Client: How does a minibinder grip a surface where hydrophobic side chains lie among charged and polar ones? My target is a helix-turn-helix transcriptional regulator from Pseudomonas.

Target: MIRYMRNYNASLSLRLEQRAAKETLLLEYPDPAGSVKNQAVEQWMVHASRAVPPGGFKAQVQSQIIALLPTHRCTLEQVALALDLNPRTLQRRLADEATDFEQCLDHIRRSQAQQMLRKTCLSVARISAELGYRRATSFCRAHLRWFKMTPLEHRREFGDKALLMG

Starting binder: DEEEEEKKKQEELDEAYIQLSRMLQILQIHLEGGNFKGVKELMGPFLEYFFEVVDPNEERFAELFAEAMQVVIKLRESQ

Folding the sequences together gives this model.
Amino acid sequence: MIRYMRNYNASLSLRLEQRAAKETLLLEYPDPAGSVKNQAVEQWMVHASRAVPPGGFKAQVQSQIIALLPTHRCTLEQVALALDLNPRTLQRRLADEATDFEQCLDHIRRSQAQQMLRKTCLSVARISAELGYRRATSFCRAHLRWFKMTPLEHRREFGDKALLMG
Amino acid sequence: DEEEEEKKKQEELDEAYIQLSRMLQILQIHLEGGNFKGVKELMGPFLEYFFEVVDPNEERFAELFAEAMQVVIKLRESQ
Repeated sequence: MIRYMRNYNASLSLRLEQRAAKETLLLEYPDPAGSVKNQAVEQWMVHASRAVPPGGFKAQVQSQIIALLPTHRCTLEQVALALDLNPRTLQRRLADEATDFEQCLDHIRRSQAQQMLRKTCLSVARISAELGYRRATSFCRAHLRWFKMTPLEHRREFGDKALLMG
Repeated sequence: DEEEEEKKKQEELDEAYIQLSRMLQILQIHLEGGNFKGVKELMGPFLEYFFEVVDPNEERFAELFAEAMQVVIKLRESQ
């Protein structure tokens, strides 16, 4: 009862804040022609990942990885193609920033794995697929390397209890 | 049937969370890379989608909204 009432009050306050902010934010950041209603989230991802950042090649590569990862086509070659570069140029420019494609991919995968395990009820198999792994065992090995525990142990220890209960 | 409908609703919310989280991650990456113009152009469509799919009763969406507001604050500071 008390926990339910506290969560209800916080949710109501958040809804009022979101409604009040919505009008102000949409005036400040307009969406001309209602593009989101007529476009899939995938089209937003493609457009955002192709935006030309003034000083961030690594950021550009990371954005492409995020956009391509759930498609299972997130390869060095596909990211290079999306940035209008050949793969060797992509590799060299990342090396100039003391990183490489595999490190960028690994970083994004680790970050998203944590969010999915802690904030969703997705199965381990589904999370593995969302991260572009062909086999769940490859994901489990990577997860053990990142967090020194299994994915299920991770969810048990750090997962959102409200989601797990219901 | 209510339990099955509730599971489908939960799956839909999980999908929305993943999509919003990925979109926000891209915005944050571009912001850190100094692409303020790009972030401004992408913010409107992101906010429209967010307000379309948000479940105001779930804390995780409140957390995403707070993170989105940090992006807005930094954009304002860059002006």

Consultant: It must cover the oily patches without stranding polar groups away from water. Every structure and binding outcome here is computed, not measured.

Client: The starting binder is our parent sequence. What does the first step, Y17L/G44A/F50M/F51Y, do?

Consultant: It is predicted to bind worse. On binder helix 1, Leu17 reaches target Thr120 but gives up tyrosine's hydrogen bond to Gln115 and contact with Lys119. On helix 2, Tyr51 gains a hydrogen bond to the backbone of target Tyr29, apparently too little compensation. Binder Ala44 and Met50 contribute little contact.

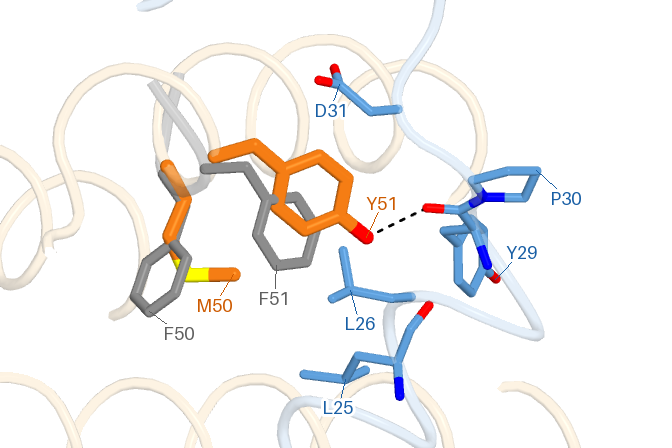
F51Y and F50M, with old side chains gray, new ones orange, and target residues including Leu25, Tyr29 and Asp31 blue. In every panel, a dashed line is a polar contact in that particular model; the text follows the consensus of the predictions, so the two can differ.

Client: And D14E/L27Y?

Consultant: Predicted affinity is far lower. Binder Glu14 keeps aspartate's contacts, but Tyr27 only grazes target Trp44, against which leucine rests. Binder Ile26 also loses its packing there, and Leu42 its backbone hydrogen bond. The larger ring may disrupt this cluster, though neither edit is isolated.

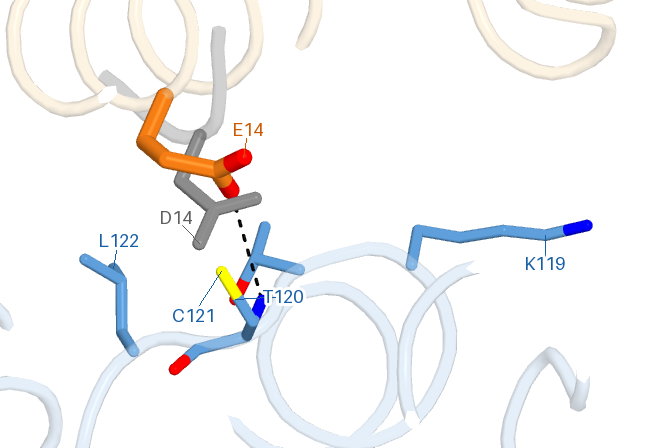
D14E beside target Thr120, Cys121 and Leu122.

Client: What about D14E/E15S/R22Y/I29L?

Consultant: This step is predicted to bind much worse. Helix 1 loses two salt bridges, from binder Glu15 to target Arg126 and from binder Arg22 to target Glu130. Tyrosine still covers target Met45 and Ile66 but lacks arginine's hydrogen bonds, while binder Leu29 keeps isoleucine's partners. Lost polar pairing is a plausible cause.

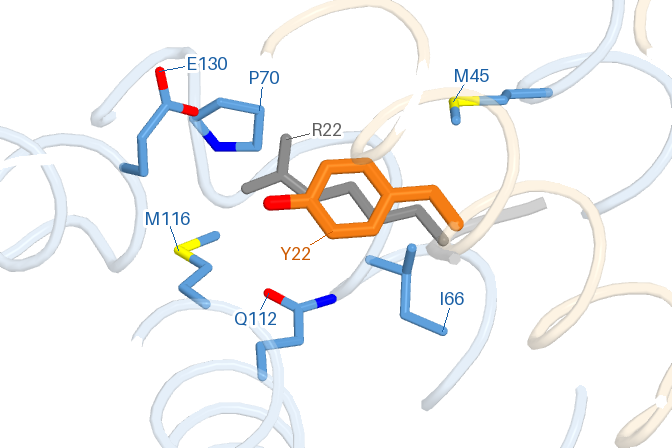
R22Y among target Met45, Ile66, Gln112 and Glu130.

Client: How does M23Q/Q25L/H30F/M43P fare?

Consultant: It is expected to hurt greatly, and no reliable bound arrangement emerges. In the parent sequence, Gln25 hydrogen-bonds to target Ser111 and Gln112, and binder His30 to target Ser63. Leucine and phenylalanine side chains cannot do that. Both replaced methionines touch target aromatic rings, and proline may also distort helix 2.

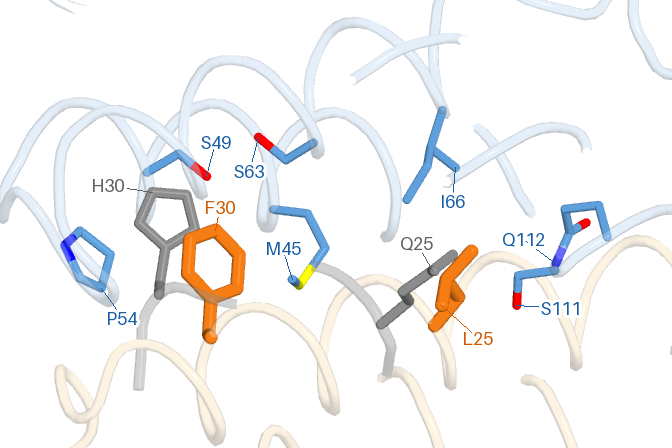
H30F and Q25L with target Ser63, Ile66, Ser111 and Gln112.

Client: What happens with Q19P/K40S?

Consultant: Predicted affinity is about the same, so the parent sequence stays. Binder Pro19 touches target Val41 as glutamine does, and binder position 40 only brushes target Tyr29 with either side chain.

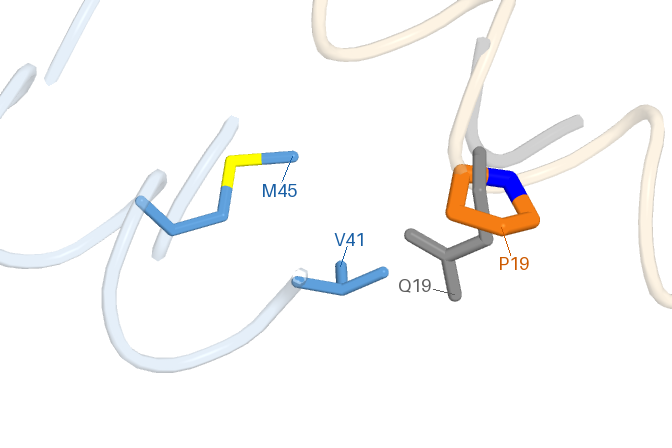
Q19P near target Val41 and Met45.

Client: And I26R/L27A/M43L/E48R?

Consultant: These edits are predicted to impair binding severely, leaving the binder's placement uncertain. In the parent sequence, Ile26 nestles among target Trp44, Met45, Ser63 and Ile66. Arginine would bring a long, charged group into that mostly nonpolar pocket, while alanine would shorten the neighbouring binder side chain on Trp44. Either could contribute.

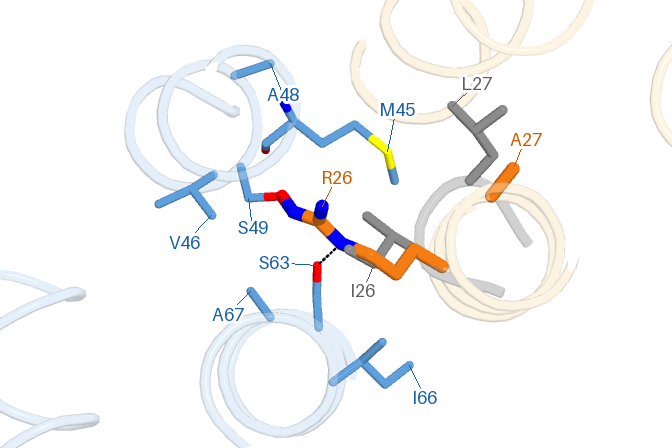
I26R and L27A with target Met45, Ala48, Ser63 and Ile66.

Client: What does Y17S/N57S do?

Consultant: Predicted affinity is lower. Binder Ser57, in a loop, gains contact with target Arg15, but binder Ser17 loses the bond to target Gln115 and scarcely reaches Lys119. Together with Y17L, this suggests that the ring is useful.

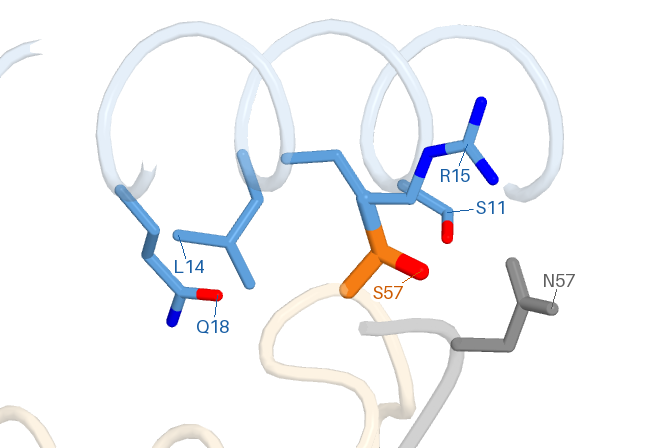
N57S beside target Leu14, Arg15 and Gln18.

Client: How about G34I/N35A/G44L/P56S?

Consultant: It is predicted to bind worse. Binder Leu44 newly meets target Leu25, Tyr29 and Pro32, yet binder Met43, Pro45 and Leu47 lose contacts nearby, as though the added bulk displaces them. In the loops, Ala35 lets go of target Pro53 and Pro54, and binder Ser56 hardly meets target Arg15.

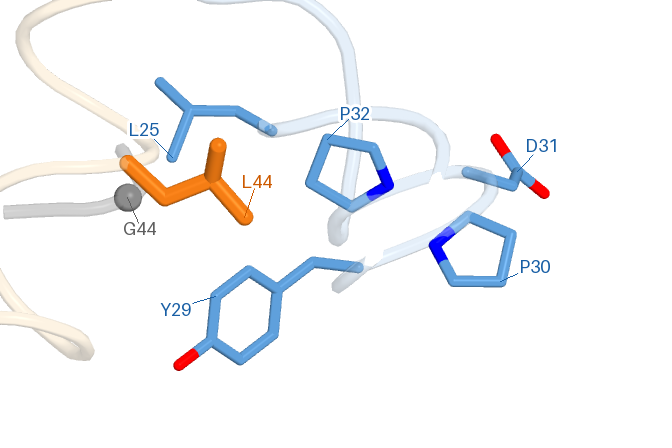
G44L against target Leu25, Tyr29 and Pro32.

Client: And F46Y/F50H?

Consultant: Predicted binding is essentially unchanged, and neither edit is kept. On helix 2, Tyr46 touches target Trp44 less than phenylalanine does, and binder His50 just grazes target Gln18. Both positions seem to tolerate a more polar ring.

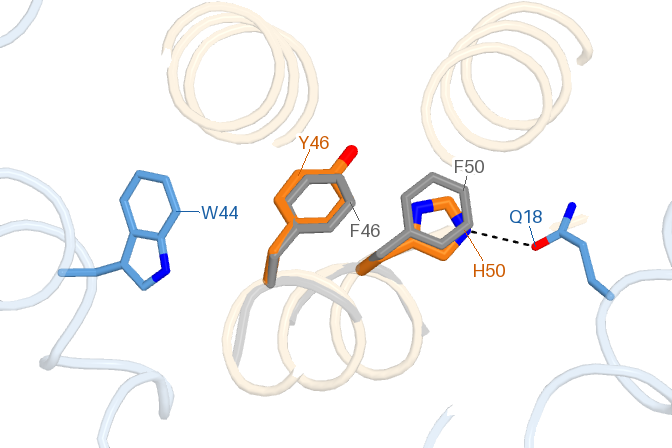
F46Y and F50H with target Gln18 and Trp44.

Client: What comes of I18L/E48K?

Consultant: This step is expected to make little difference. Binder Leu18 keeps target Met116 and trades Leu122 for Glu130. Binder Lys48 keeps target Asp31 but loses Leu26 and Val36. Reversing the charge beside that aspartate brings no evident benefit in this pairing.

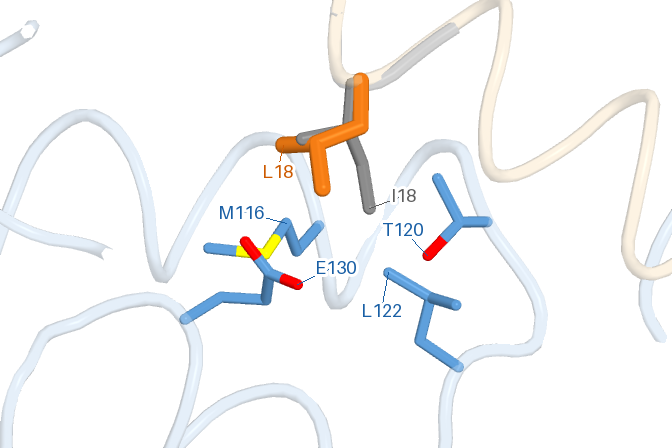
I18L among target Met116, Leu122 and Glu130.

Client: And P56N/A62D?

Consultant: Predicted affinity stays level. Binder Asn56 loses target Arg15, which binder Glu58 now touches. On helix 3, Asp62 meets target Leu14 as alanine does, so this region appears accommodating.

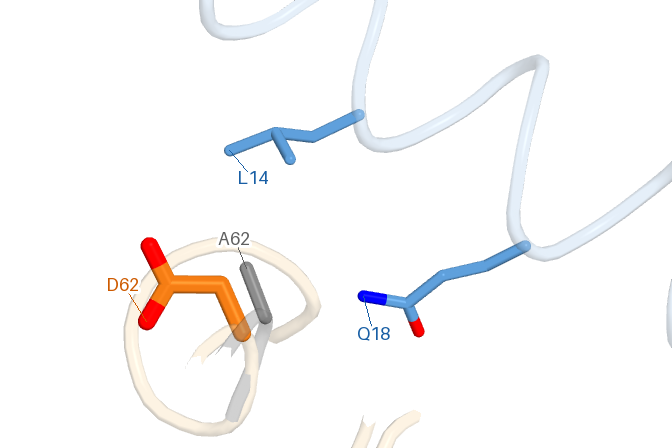
A62D near target Leu14 and Gln18.

Client: What about R22M/P56Q?

Consultant: It is predicted to impair binding. Binder Met22 preserves the packing against target Met45, Ile66 and Pro70 but loses the Glu130 salt bridge and arginine's hydrogen bonds. Since position 56 tolerates an edit in the previous step, the missing arginine is the likelier cause.

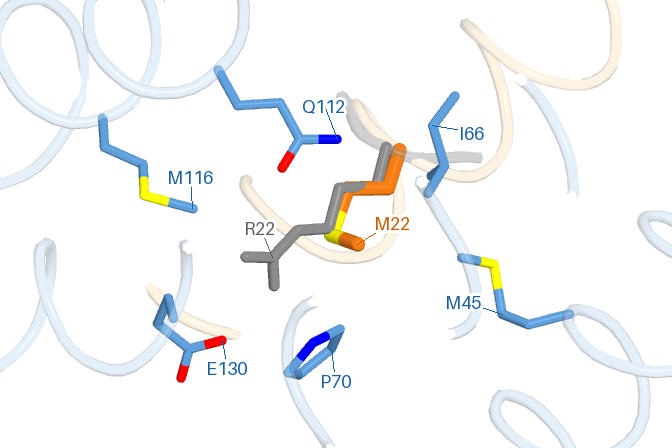
R22M among target Met45, Ile66, Pro70 and Glu130.

Client: How does E15G/I26E/G44H/L47V do?

Consultant: It is expected to hurt. Binder Gly15 forfeits the salt bridge to target Arg126. Binder Glu26 hydrogen-bonds to target Ser63 but loses Met45 and Ile66, and burying its charge is probably costly. New bonds from binder His44 to the target backbone at Tyr29 and Asp31 do not rescue the combination.

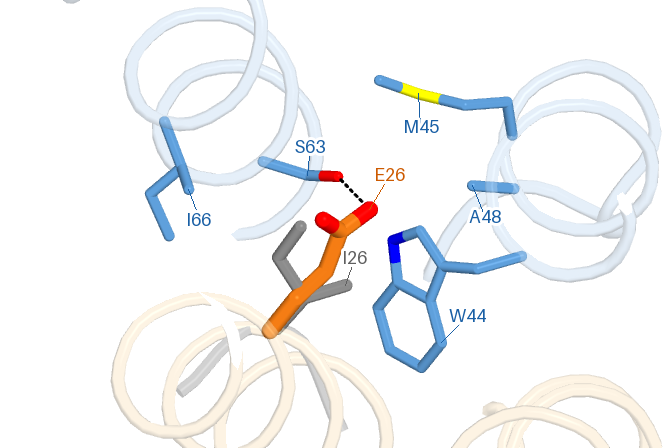
I26E with target Trp44, Met45, Ser63 and Ile66.

Client: And Q25M/I26H/G34Y/P56Y?

Consultant: Predicted affinity is lower. Binder His26 keeps isoleucine's partners and adds others, with a hydrogen bond to target Ser63, while binder Tyr56 gains target Gln18. Binder Met25 loses glutamine's hydrogen bonds. The contacts give no clear explanation, though a polar ring may be costly to bury in that pocket.

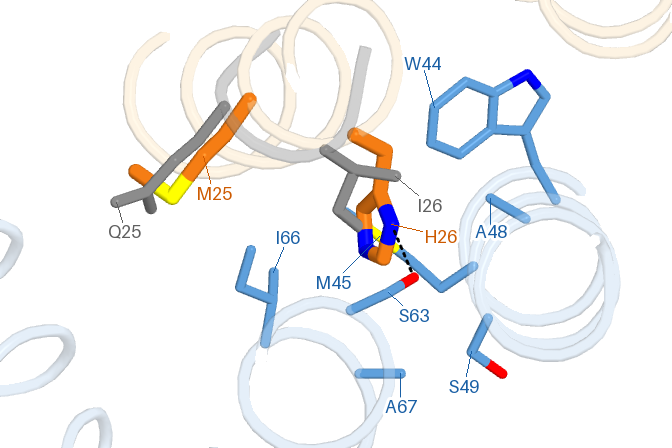
I26H and Q25M near target Trp44, Met45, Ser63 and Ile66.

Client: What does D14L/E15Y/M43W/E48M do?

Consultant: It is predicted to bind worse, and the binder shifts on the target. Binder Leu14 loses the hydrogen bond to the backbone of target Cys121, binder Tyr15 the salt bridge to target Arg126, and binder Trp43 the contact with target Tyr29. Those two acidic side chains may help position helix 1.

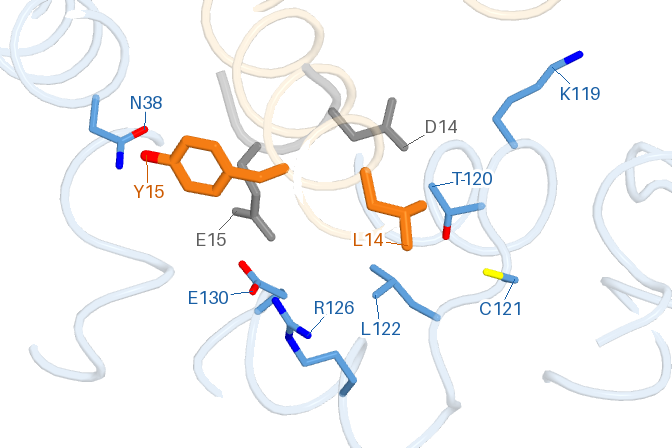
D14L and E15Y with target Asn38, Cys121 and Arg126.

Client: How about I26V/Y49I?

Consultant: It is predicted to bind better, and becomes the parent sequence. Binder Val26, one carbon smaller, still meets target Trp44, Met45 and Ile66. On helix 2, Ile49 touches target Val41 more lightly than tyrosine does, and binder Arg22 gains packing against target Gln112. Smaller nonpolar side chains may let the helices settle, but neither edit can be credited alone.

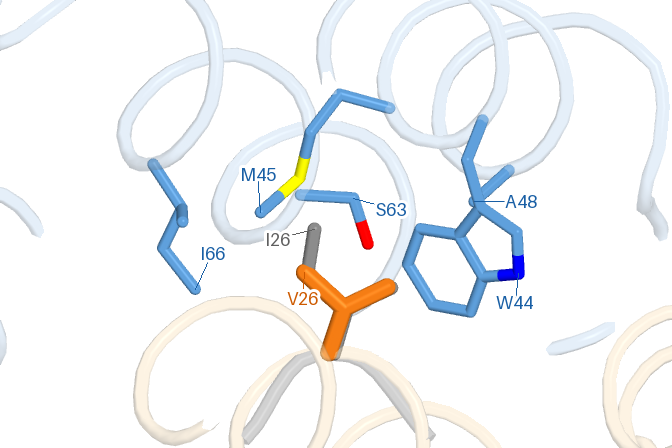
I26V among target Trp44, Met45 and Ile66.

Client: And Y17F/I18V/E48A/R60Q?

Consultant: This step is predicted to improve binding over the new parent sequence, and all four edits carry forward. Binder Phe17 lies against target Gln115, Lys119 and Thr120 without tyrosine's hydrogen bond, suggesting that the ring matters more than the hydroxyl. Binder Ala48 removes a negative charge near target Asp31, possibly easing repulsion. Binder Val18 keeps target Met116, and binder Gln60 retains the bond to the backbone of target Lys119.

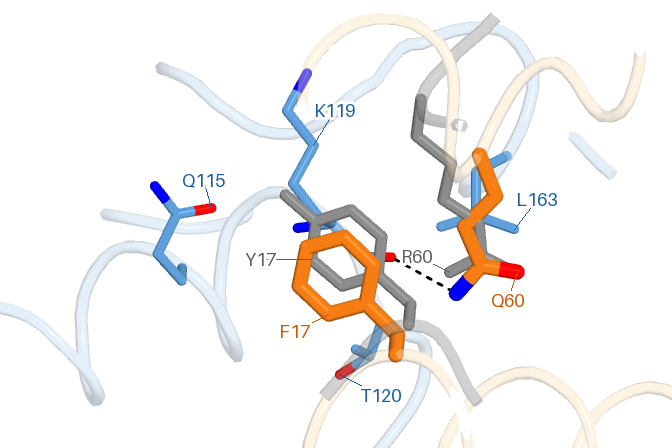
Y17F and R60Q beside target Gln115, Lys119, Thr120 and Leu163.

Client: What about Q25M/G38L?

Consultant: Predicted affinity is about equal, so the parent sequence stands. Binder Met25 trades hydrogen bonds to target Ser111 and Gln112 for packing on them and Ile108. Binder Leu38 gains target Ala51, while binder Arg22 loses target Gln112. These effects may cancel.

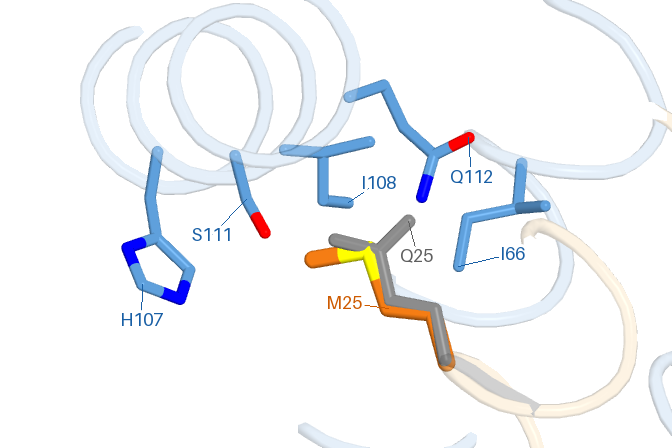
Q25M among target Ile66, Ile108, Ser111 and Gln112.

Client: Which design comes out best overall?

Consultant: The one carrying Y17F/I18V/I26V/E48A/Y49I/R60Q. It is predicted to bind better than the start, with a confidently modelled interface.

Final binder: DEEEEEKKKQEELDEAFVQLSRMLQVLQIHLEGGNFKGVKELMGPFLAIFFEVVDPNEEQFAELFAEAMQVVIKLRESQ

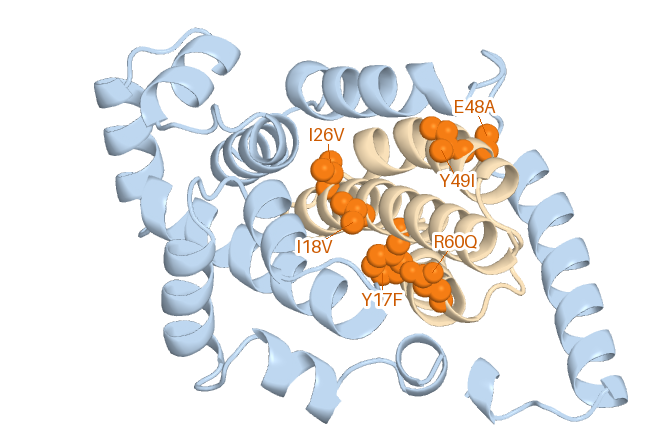
The final complex, with the target pale blue, the binder pale orange, and side chains that differ from the start as orange spheres.

Client: So what does this target want from a binder?

Consultant: The predictions favor a compact hydrophobic core flanked by polar pairs, although the grouped edits make each preference an inference. On helix 1, that means valine or isoleucine at 26 and leucine at 27 against target Trp44, plus an aromatic ring at 17 beside target Lys119. They favor binder Arg22 paired with target Glu130, binder Glu15 with target Arg126, and probably binder Asp14 and His30 as hydrogen-bonding partners. Position 25 accepts glutamine or methionine.

On helix 2, they favor preserving the contacts of Leu42, Met43 and Leu47 around target Trp44 and Tyr29, with alanine at 48 and isoleucine at 49. They argue against charged or polar side chains at binder position 26, extra bulk at 27 or 44, and trading the helix 1 salt bridges for hydrophobic contact.